User: How does this starting minibinder sit on its target, a HAD family hydrolase from Thermoprotei?

Target: MALDKWLTGEDKVFVFDIDGVLIDVGEKVKAVLKELKLNENLDPRKLDVVNRQKFWRLFLSEKYARYDKPRIIGIELLKDRLNKGKVVIVTGRPETLKQLTLEELLKWNIPIHKLTFIFRRKRDRRRDVDFKIEAIANLGNVVEVHDDAEEFLKKVKEIFPKIKLYLHFDDKFIEY

Starting design: EEEEEEEEERILQALLELFLKNPDRRVYFEILRFGDEYYVVFILPGTNITFTFPVDPEEAELFEELKRRRR

Modelled complex:
């Protein structure tokens, strides 16, 4: 069956994150920090627990989606990899943002029907690292992972040492 | 090109067959609209893997009706 073949197939799988890879979230980060009356240059990952929870609640809301911009270097990599195998999007965005996310990607001429997606389920409260590791483990023949979170890539390297890892930042990426 | 479209259609048919044959499973779909464009989005149980297919408005209504019958 075509579905069984897709699920168990030998095609190379290229995994891409959304935020920080396909979407430039820099202005959204600044806008959310400003709303919280915090220095807009702070690293959200280094905020105390209370402010970090407030940050992510706003960041993952539709209210600030207008600040999302296409990240061209990531989008071009994704399109290149569509010529070489299957592309799977693994994102920490909750599934409640599915419609918004697909609309954003479609607007930027990303062929969403050629992609498969793994969103965070509503009740999945795990850290991004743990959720994404499980997602990768459930996929066959993953050859590359593209993400902007160094902590996550370090964990992927420990568990799946044969996967090529790419760390995305600013308008560039490096092999990790 | 036309081989990719045939593969996409075969995958859609397989997902629909899976949905119809497993009424008590958590295989489900949603119908999404972006302006005048409609999509059917299938979600596989256990993995949360999501497949997205463009459909015309008549197809979208057929999927809506199919979903109502399952309830």
């Amino acid at each position: 069956m075509a579905l069984d073949k897709w699920l168990t197939g030998e095609d190379k799988v290229f995994v891409f994150d959304i935020d920080g890879v396909l979407i430039d979230v820099g202005e959204k980060v600044k806008a959310v920090l400003k709303e919280l009356k915090l220095n807009e240059n702070l690293d959200p990952r280094k905020l105390d627990v209370v402010n970090r929870q407030k940050f992510w609640r706003l960041f993952l809301s539709e209210k600030y989606a207008r600040y999302d911009k296409p990240r061209i270097i990531g989008i071009e990599l994704l399109k290149d990899r569509l010529n070489k195998g299957k592309v799977v999007i693994v994102t920490g965005r909750p599934e409640t943002l599915k419609q918004l996310t697909l609309e954003e990607l479609l607007k930027w001429n990303i062929p969403i029907h050629k992609l498969t997606f793994i969103f965070r389920r509503k009740r999945d409260r795990r850290r991004d690292v743990d959720f994404k590791i499980e997602a990768i483990a459930n996929l066959g023949n993953v050859v590359e992972v593209h993400d902007d979170a160094e902590e996550f890539l370090k964990k992927v390297k420990e568990i799946f040492p044969k996967i090529k890892l790419y760390l995305h930042f600013d308008d560039k990426f490096i092999e990790y | 090109e036309e081989e990719e479209e045939e593969e996409e259609e075969r995958i859609l048919q397989a997902l629909l067959e899976l949905f119809l044959k497993n009424p008590d499973r958590r295989v489900y779909f949603e119908i999404l609209r972006f302006g005048d464009e409609y999509y059917v989005v299938f979600i596989l149980p256990g993995t949360n893997i999501t497949f997205t297919f463009p459909v015309d408005p008549e197809e979208a209504e057929l999927f809506e009706e199919l979903k109502r019958r399952r309830r």

Reply: Every structure and binding outcome here is computed rather than measured. The binder's third strand pairs with a target strand at Phe117. Its first helix rests against target Leu3 and Trp6, while its first strand meets the target helix spanning Lys98 to Leu106. Each round starts from the best design so far, the parent sequence.

User: Binder Ile49, in the third strand, touches target Trp6 and Ile118. Would you estimate that Ile49→Glu strengthens, weakens or preserves binding?

Reply: Weakens it greatly, by this estimate, so the swap is dropped. No reliable pose emerges, probably because a charge suits this hydrophobic patch poorly.

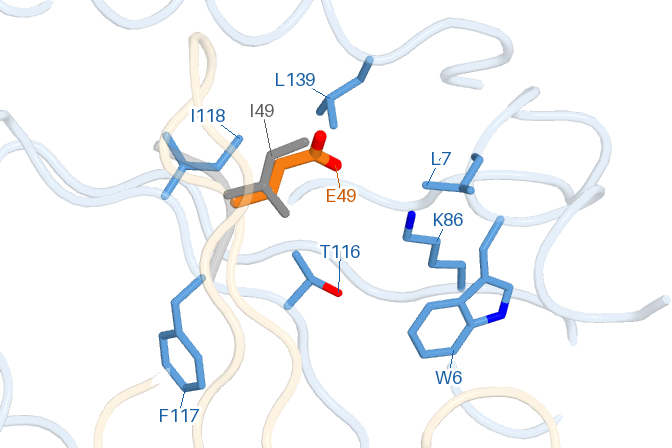
Ile49→Glu near target Trp6 and Ile118, with the old side chain gray, the new one orange and target residues blue. The close-ups each come from a single predicted structure, whose polar contacts are dashed; the text counts only contacts that most of the models share.

User: Could Leu15→Ala, where the binder's first helix meets target Leu3, cost some grip?

Reply: Yes, the predicted grip loosens sharply, and Leu15 stays. The binder's placement becomes uncertain; alanine may be too short to cover Leu3.

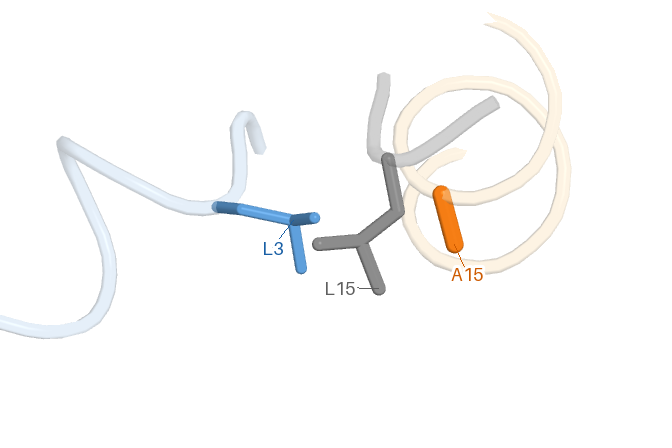
Leu15→Ala beside target Leu3.

User: Neighbouring binder Ala14 also touches target Leu3. Is complex formation favoured or disfavoured by Ala14→Leu?

Reply: Disfavoured in the prediction, so Ala14 remains. Leucine's branched shape might fit badly, but there is no dependable structure to confirm that.

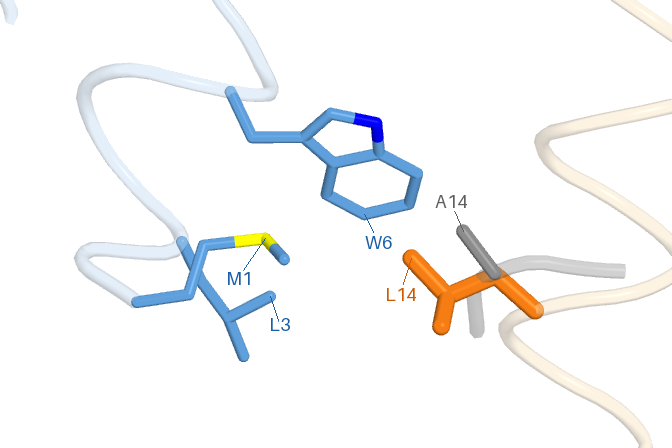
Ala14→Leu with target Met1, Leu3 and Trp6.

User: What is your estimate for Ala14→Met together with Phe34→Ile? The first-strand phenylalanine lies against target Gln99, Leu102, Glu103 and Leu106.

Reply: Predicted binding is roughly preserved, and neither swap is kept. Met14 touches target Leu3, while Ile34 retains the ring's partners except Gln99. Both hydrophobic replacements may be tolerated, or their effects may cancel.

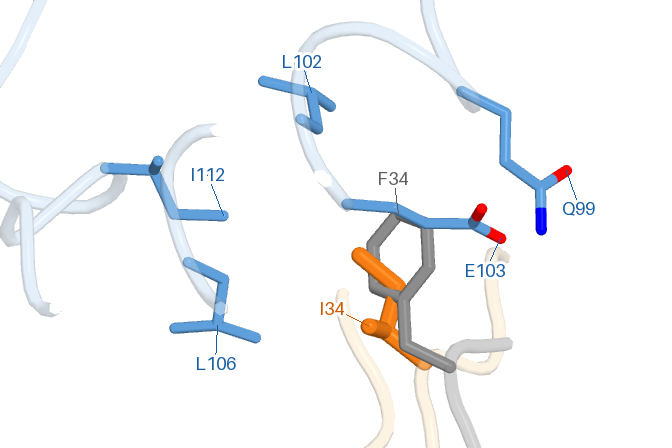
Phe34→Ile with target Gln99, Leu102, Glu103 and Leu106.

User: Could Phe34→Ser, facing that same target helix, loosen the grip?

Reply: Yes, the modelled grip loosens, and the parent sequence stands. No clear docking arrangement appears. Small, polar serine probably leaves the target's leucines uncovered.

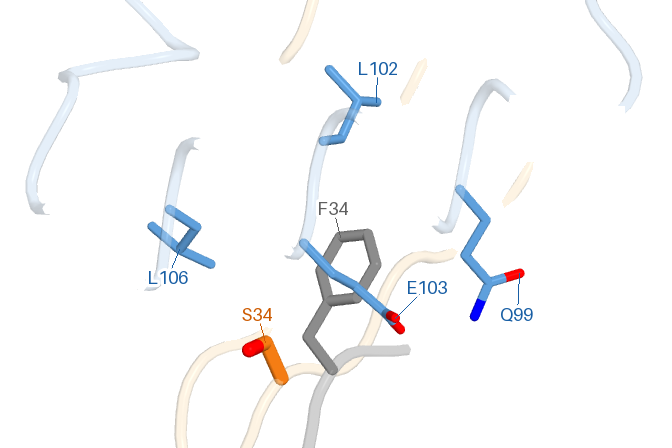
Phe34→Ser with target Gln99, Leu102, Glu103 and Leu106.

User: Binder Glu30, in the first strand, forms a salt bridge with target Lys98. Binder Thr50 leans on target Phe117, and their backbones hydrogen-bond. Do Glu30→Asp and Thr50→Ser together favour the complex?

Reply: They strongly disfavour it, as computed, and both are discarded. The pose is unresolved. Shorter aspartate could strain the salt bridge, and serine loses a methyl group and some strand preference, but neither can be blamed alone.

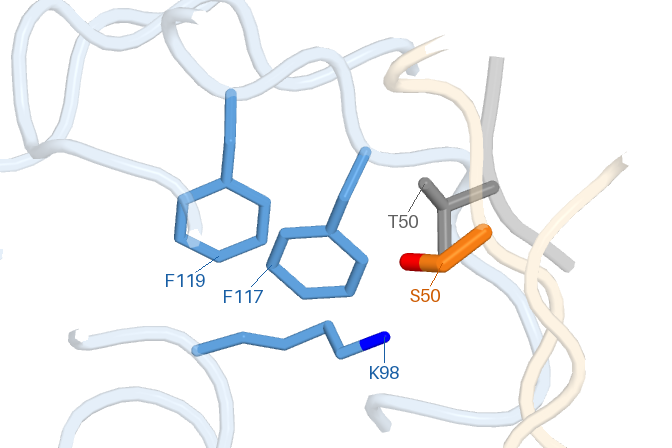
Thr50→Ser with target Lys98, Phe117 and Phe119.

User: Binder Thr52, in the third strand, contacts target Ile112. Does Thr52→Val strengthen, weaken or preserve binding?

Reply: Strengthens, by this estimate, and Val52 enters the parent sequence. It nestles among target Leu102, Ile112, His113 and Phe117. Trading a hydroxyl for a methyl probably suits this largely nonpolar pocket while keeping the branching that strands prefer. Elsewhere, binder Glu7 gains a salt bridge to target Lys86.

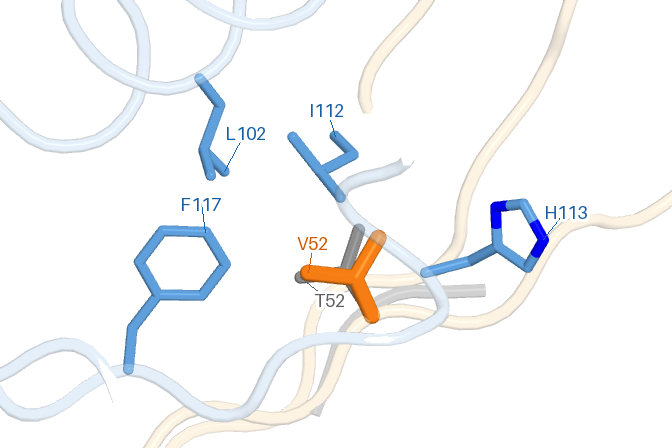
Thr52→Val with target Leu102, Ile112, His113 and Phe117.

User: Next door, binder Phe51 now only grazes target Thr116. Could Phe51→Pro cost any grip?

Reply: Yes, a large loss is predicted, so Phe51 stays. No convincing complex forms in the model. Proline lacks an amide hydrogen and constrains the backbone, so it likely distorts the pairing strand.

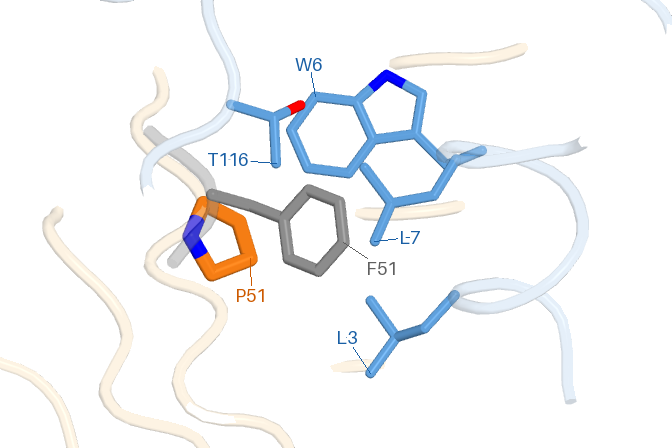
Phe51→Pro with target Leu3, Trp6 and Thr116.

User: Binder Phe34 now rests on target Glu103, Leu106 and Lys107. Is association favoured by Phe34→Lys?

Reply: Heavily disfavoured in the model, and the swap is dropped. There is no trustworthy pose. Although Glu103 offers an opposite charge, lost packing and repulsion from Lys107 may outweigh it.

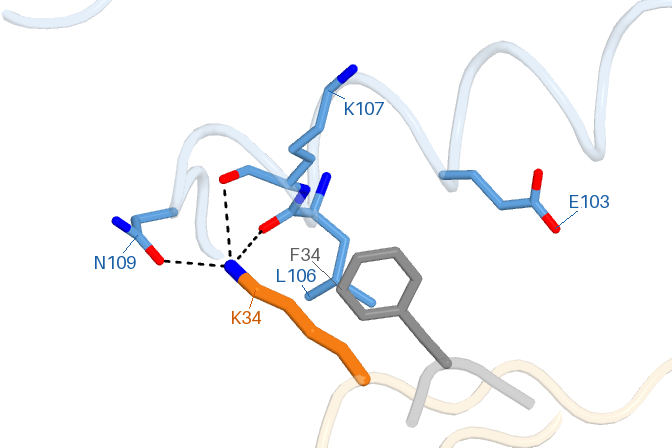
Phe34→Lys with target Glu103, Leu106 and Lys107.

User: How would binding fare with Phe34→Arg at that site, plus Val52→Phe, where valine meets target Leu102, Ile112, His113 and Phe117?

Reply: It is expected to weaken greatly, so neither carries forward. The binder cannot be placed with confidence. Arginine's charge or an overfilled pocket could be responsible; this round cannot separate them.

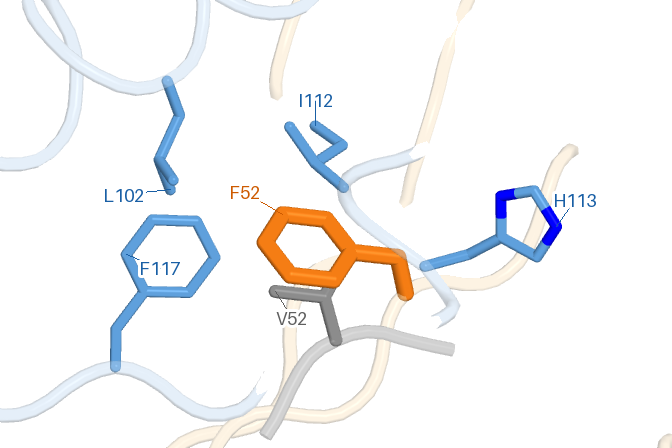
Val52→Phe with target Leu102, Ile112, His113 and Phe117.

User: Could Phe34→Leu, removing the ring from target Glu103, Leu106 and Lys107, cost some grip?

Reply: No, the predicted grip tightens greatly, and Leu34 joins the parent sequence. It settles against target Gln99, Leu102 and Glu103. The backbone of binder Arg33 gains a hydrogen bond to Gln99, while binder Tyr39 and Thr47 reach target Ile112 and Asn138, respectively. Since isoleucine brings no gain in its paired round, shape probably matters alongside hydrophobicity.

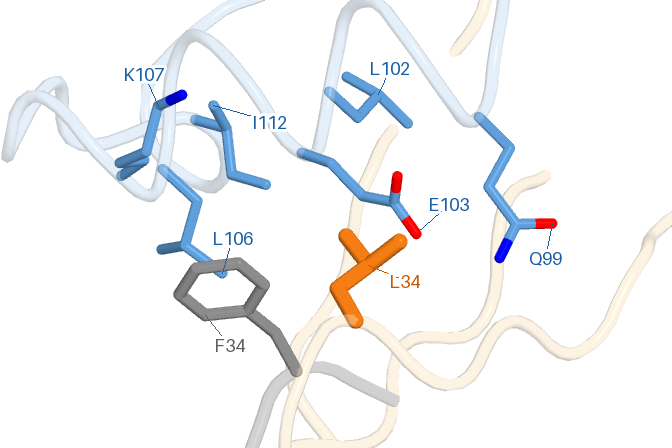
Phe34→Leu with target Gln99, Leu102, Glu103 and Leu106.

User: In this parent sequence, binder Ile49 still touches target Trp6 and Ile118. Is the complex favoured or disfavoured by Ile49→Glu here?

Reply: Disfavoured again, by prediction, so Ile49 remains. Glutamate contacts target Thr116 and Ile118 but loses Trp6, suggesting that the tryptophan needs a nonpolar partner.

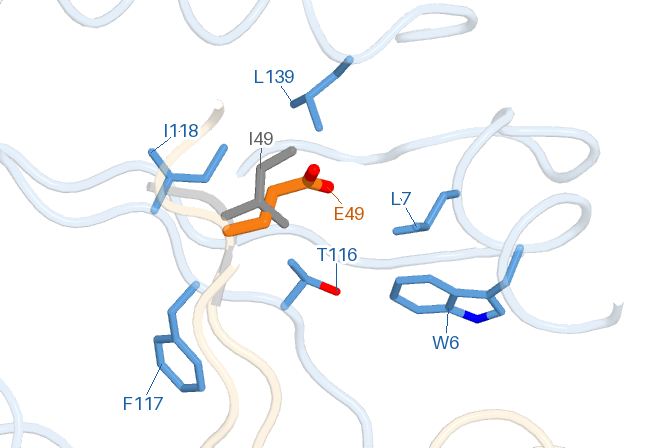
Ile49→Glu with target Trp6, Thr116 and Ile118.

User: Binder Glu8, in the first helix, only brushes target His113 and Lys114. What is your estimate for Glu8→Arg?

Reply: Much weaker predicted binding, so Glu8 stays. Arg8 touches target Met1, and the backbone hydrogen bonds from binder Pro45 and Gly46 to target Arg121 give way to one from binder Thr47. Reversing the charge near Lys114 may shift the binder.

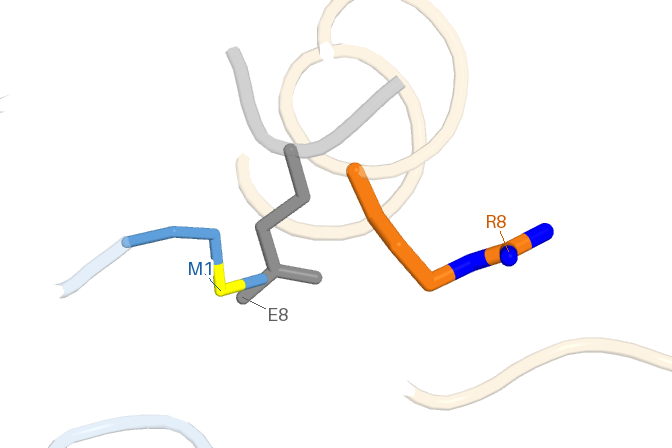
Glu8→Arg near target Met1, with the old binder laid onto the new pose.

User: Binder Leu15 covers target Leu3, and binder Pro45, in a loop, bonds through its backbone to target Arg121. Could Leu15→Tyr with Pro45→Gln cost grip?

Reply: Yes, the computed grip loosens, and both are set aside. Gln45 keeps the bond, while Tyr15 only skims target Leu3 and Trp6. Poorer helix packing or a floppier loop could explain it.

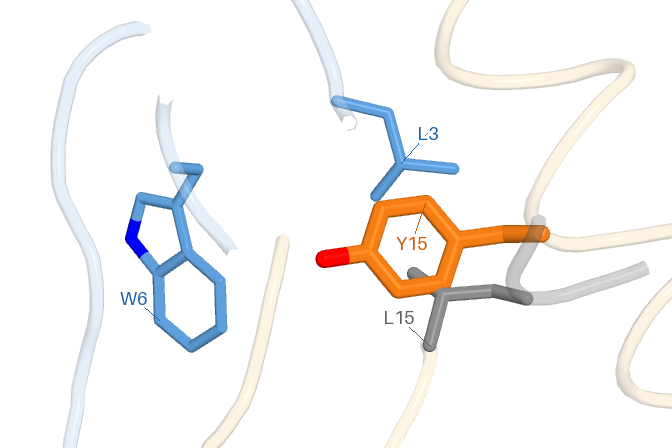
Leu15→Tyr with target Leu3 and Trp6.

User: Binder Leu32, in the first strand, makes faint contact with target Gln99 and Leu102. Does Leu32→Lys favour complex formation?

Reply: It is predicted to disfavour it strongly, so Leu32 stays. Lys32 just reaches Gln99, binder Leu34 loses that residue, and binder Val52 loses target His113. A charge here may unsettle the neighbouring packing.

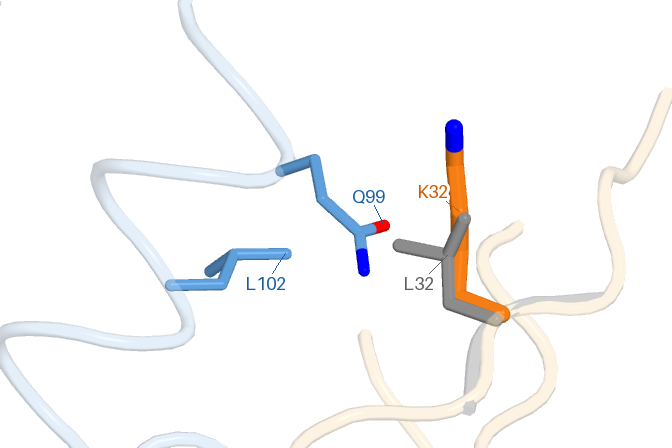
Leu32→Lys with target Gln99 and Leu102.

User: Binder Ile11, in the first helix, touches target Trp6, while binder Gly35, in a loop, has no steady partner. Do Ile11→Leu and Gly35→Arg strengthen, weaken or preserve binding?

Reply: They strengthen it, by this estimate, and both are kept. Leu11 spans target Leu3 and Trp6, and Arg35 lies along target Leu106 and Lys107, though binder Arg33 loses its hydrogen bond. Either added contact could supply the gain.

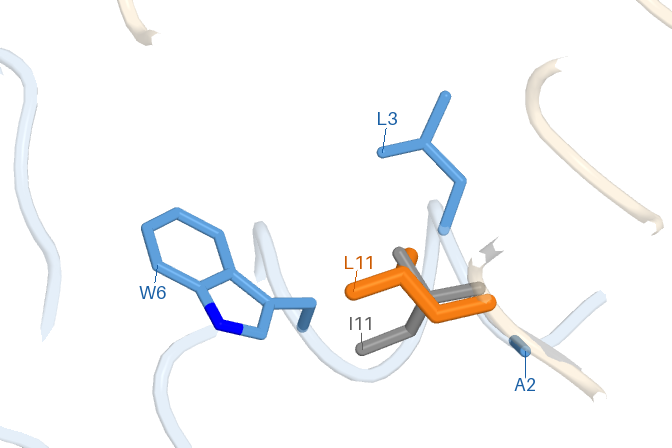
Ile11→Leu with target Ala2, Leu3 and Trp6.

User: Which design is best overall?

Reply: The one carrying Ile11→Leu, Phe34→Leu, Gly35→Arg and Thr52→Val. Its interface is confidently modelled, and its predicted binding is far better than the starting design's.

Final design: EEEEEEEEERLLQALLELFLKNPDRRVYFEILRLRDEYYVVFILPGTNITFVFPVDPEEAELFEELKRRRR

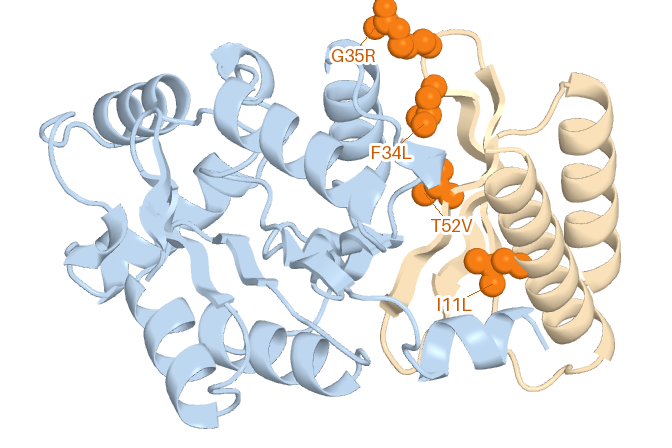
The whole final complex, with the target pale blue, the binder pale orange and side chains that differ from the start as orange spheres.

User: What does this target want from a binder?

Reply: The predictions favour a strand that pairs with target Phe117 through binder Thr50, flanked by well-fitting hydrophobic side chains. On the binder, that means isoleucine at 49 against target Trp6 and Ile118, compact valine at 52 in the pocket, and leucine at 34 against the target helix. Binder leucines at 11 and 15 cover the target's Leu3 and Trp6 patch.

Around this core, the favoured design keeps Glu30 paired with target Lys98 and a loop backbone bonded to target Arg121. Binder Arg35 may help, though its effect is not separated from Leu11's.

The predictions argue against charge at binder positions 32, 34 and 49, serine at 34, alanine at 15, leucine at 14, arginine at 8 and proline in the pairing strand. Even positions that hardly touch the target can be costly to change.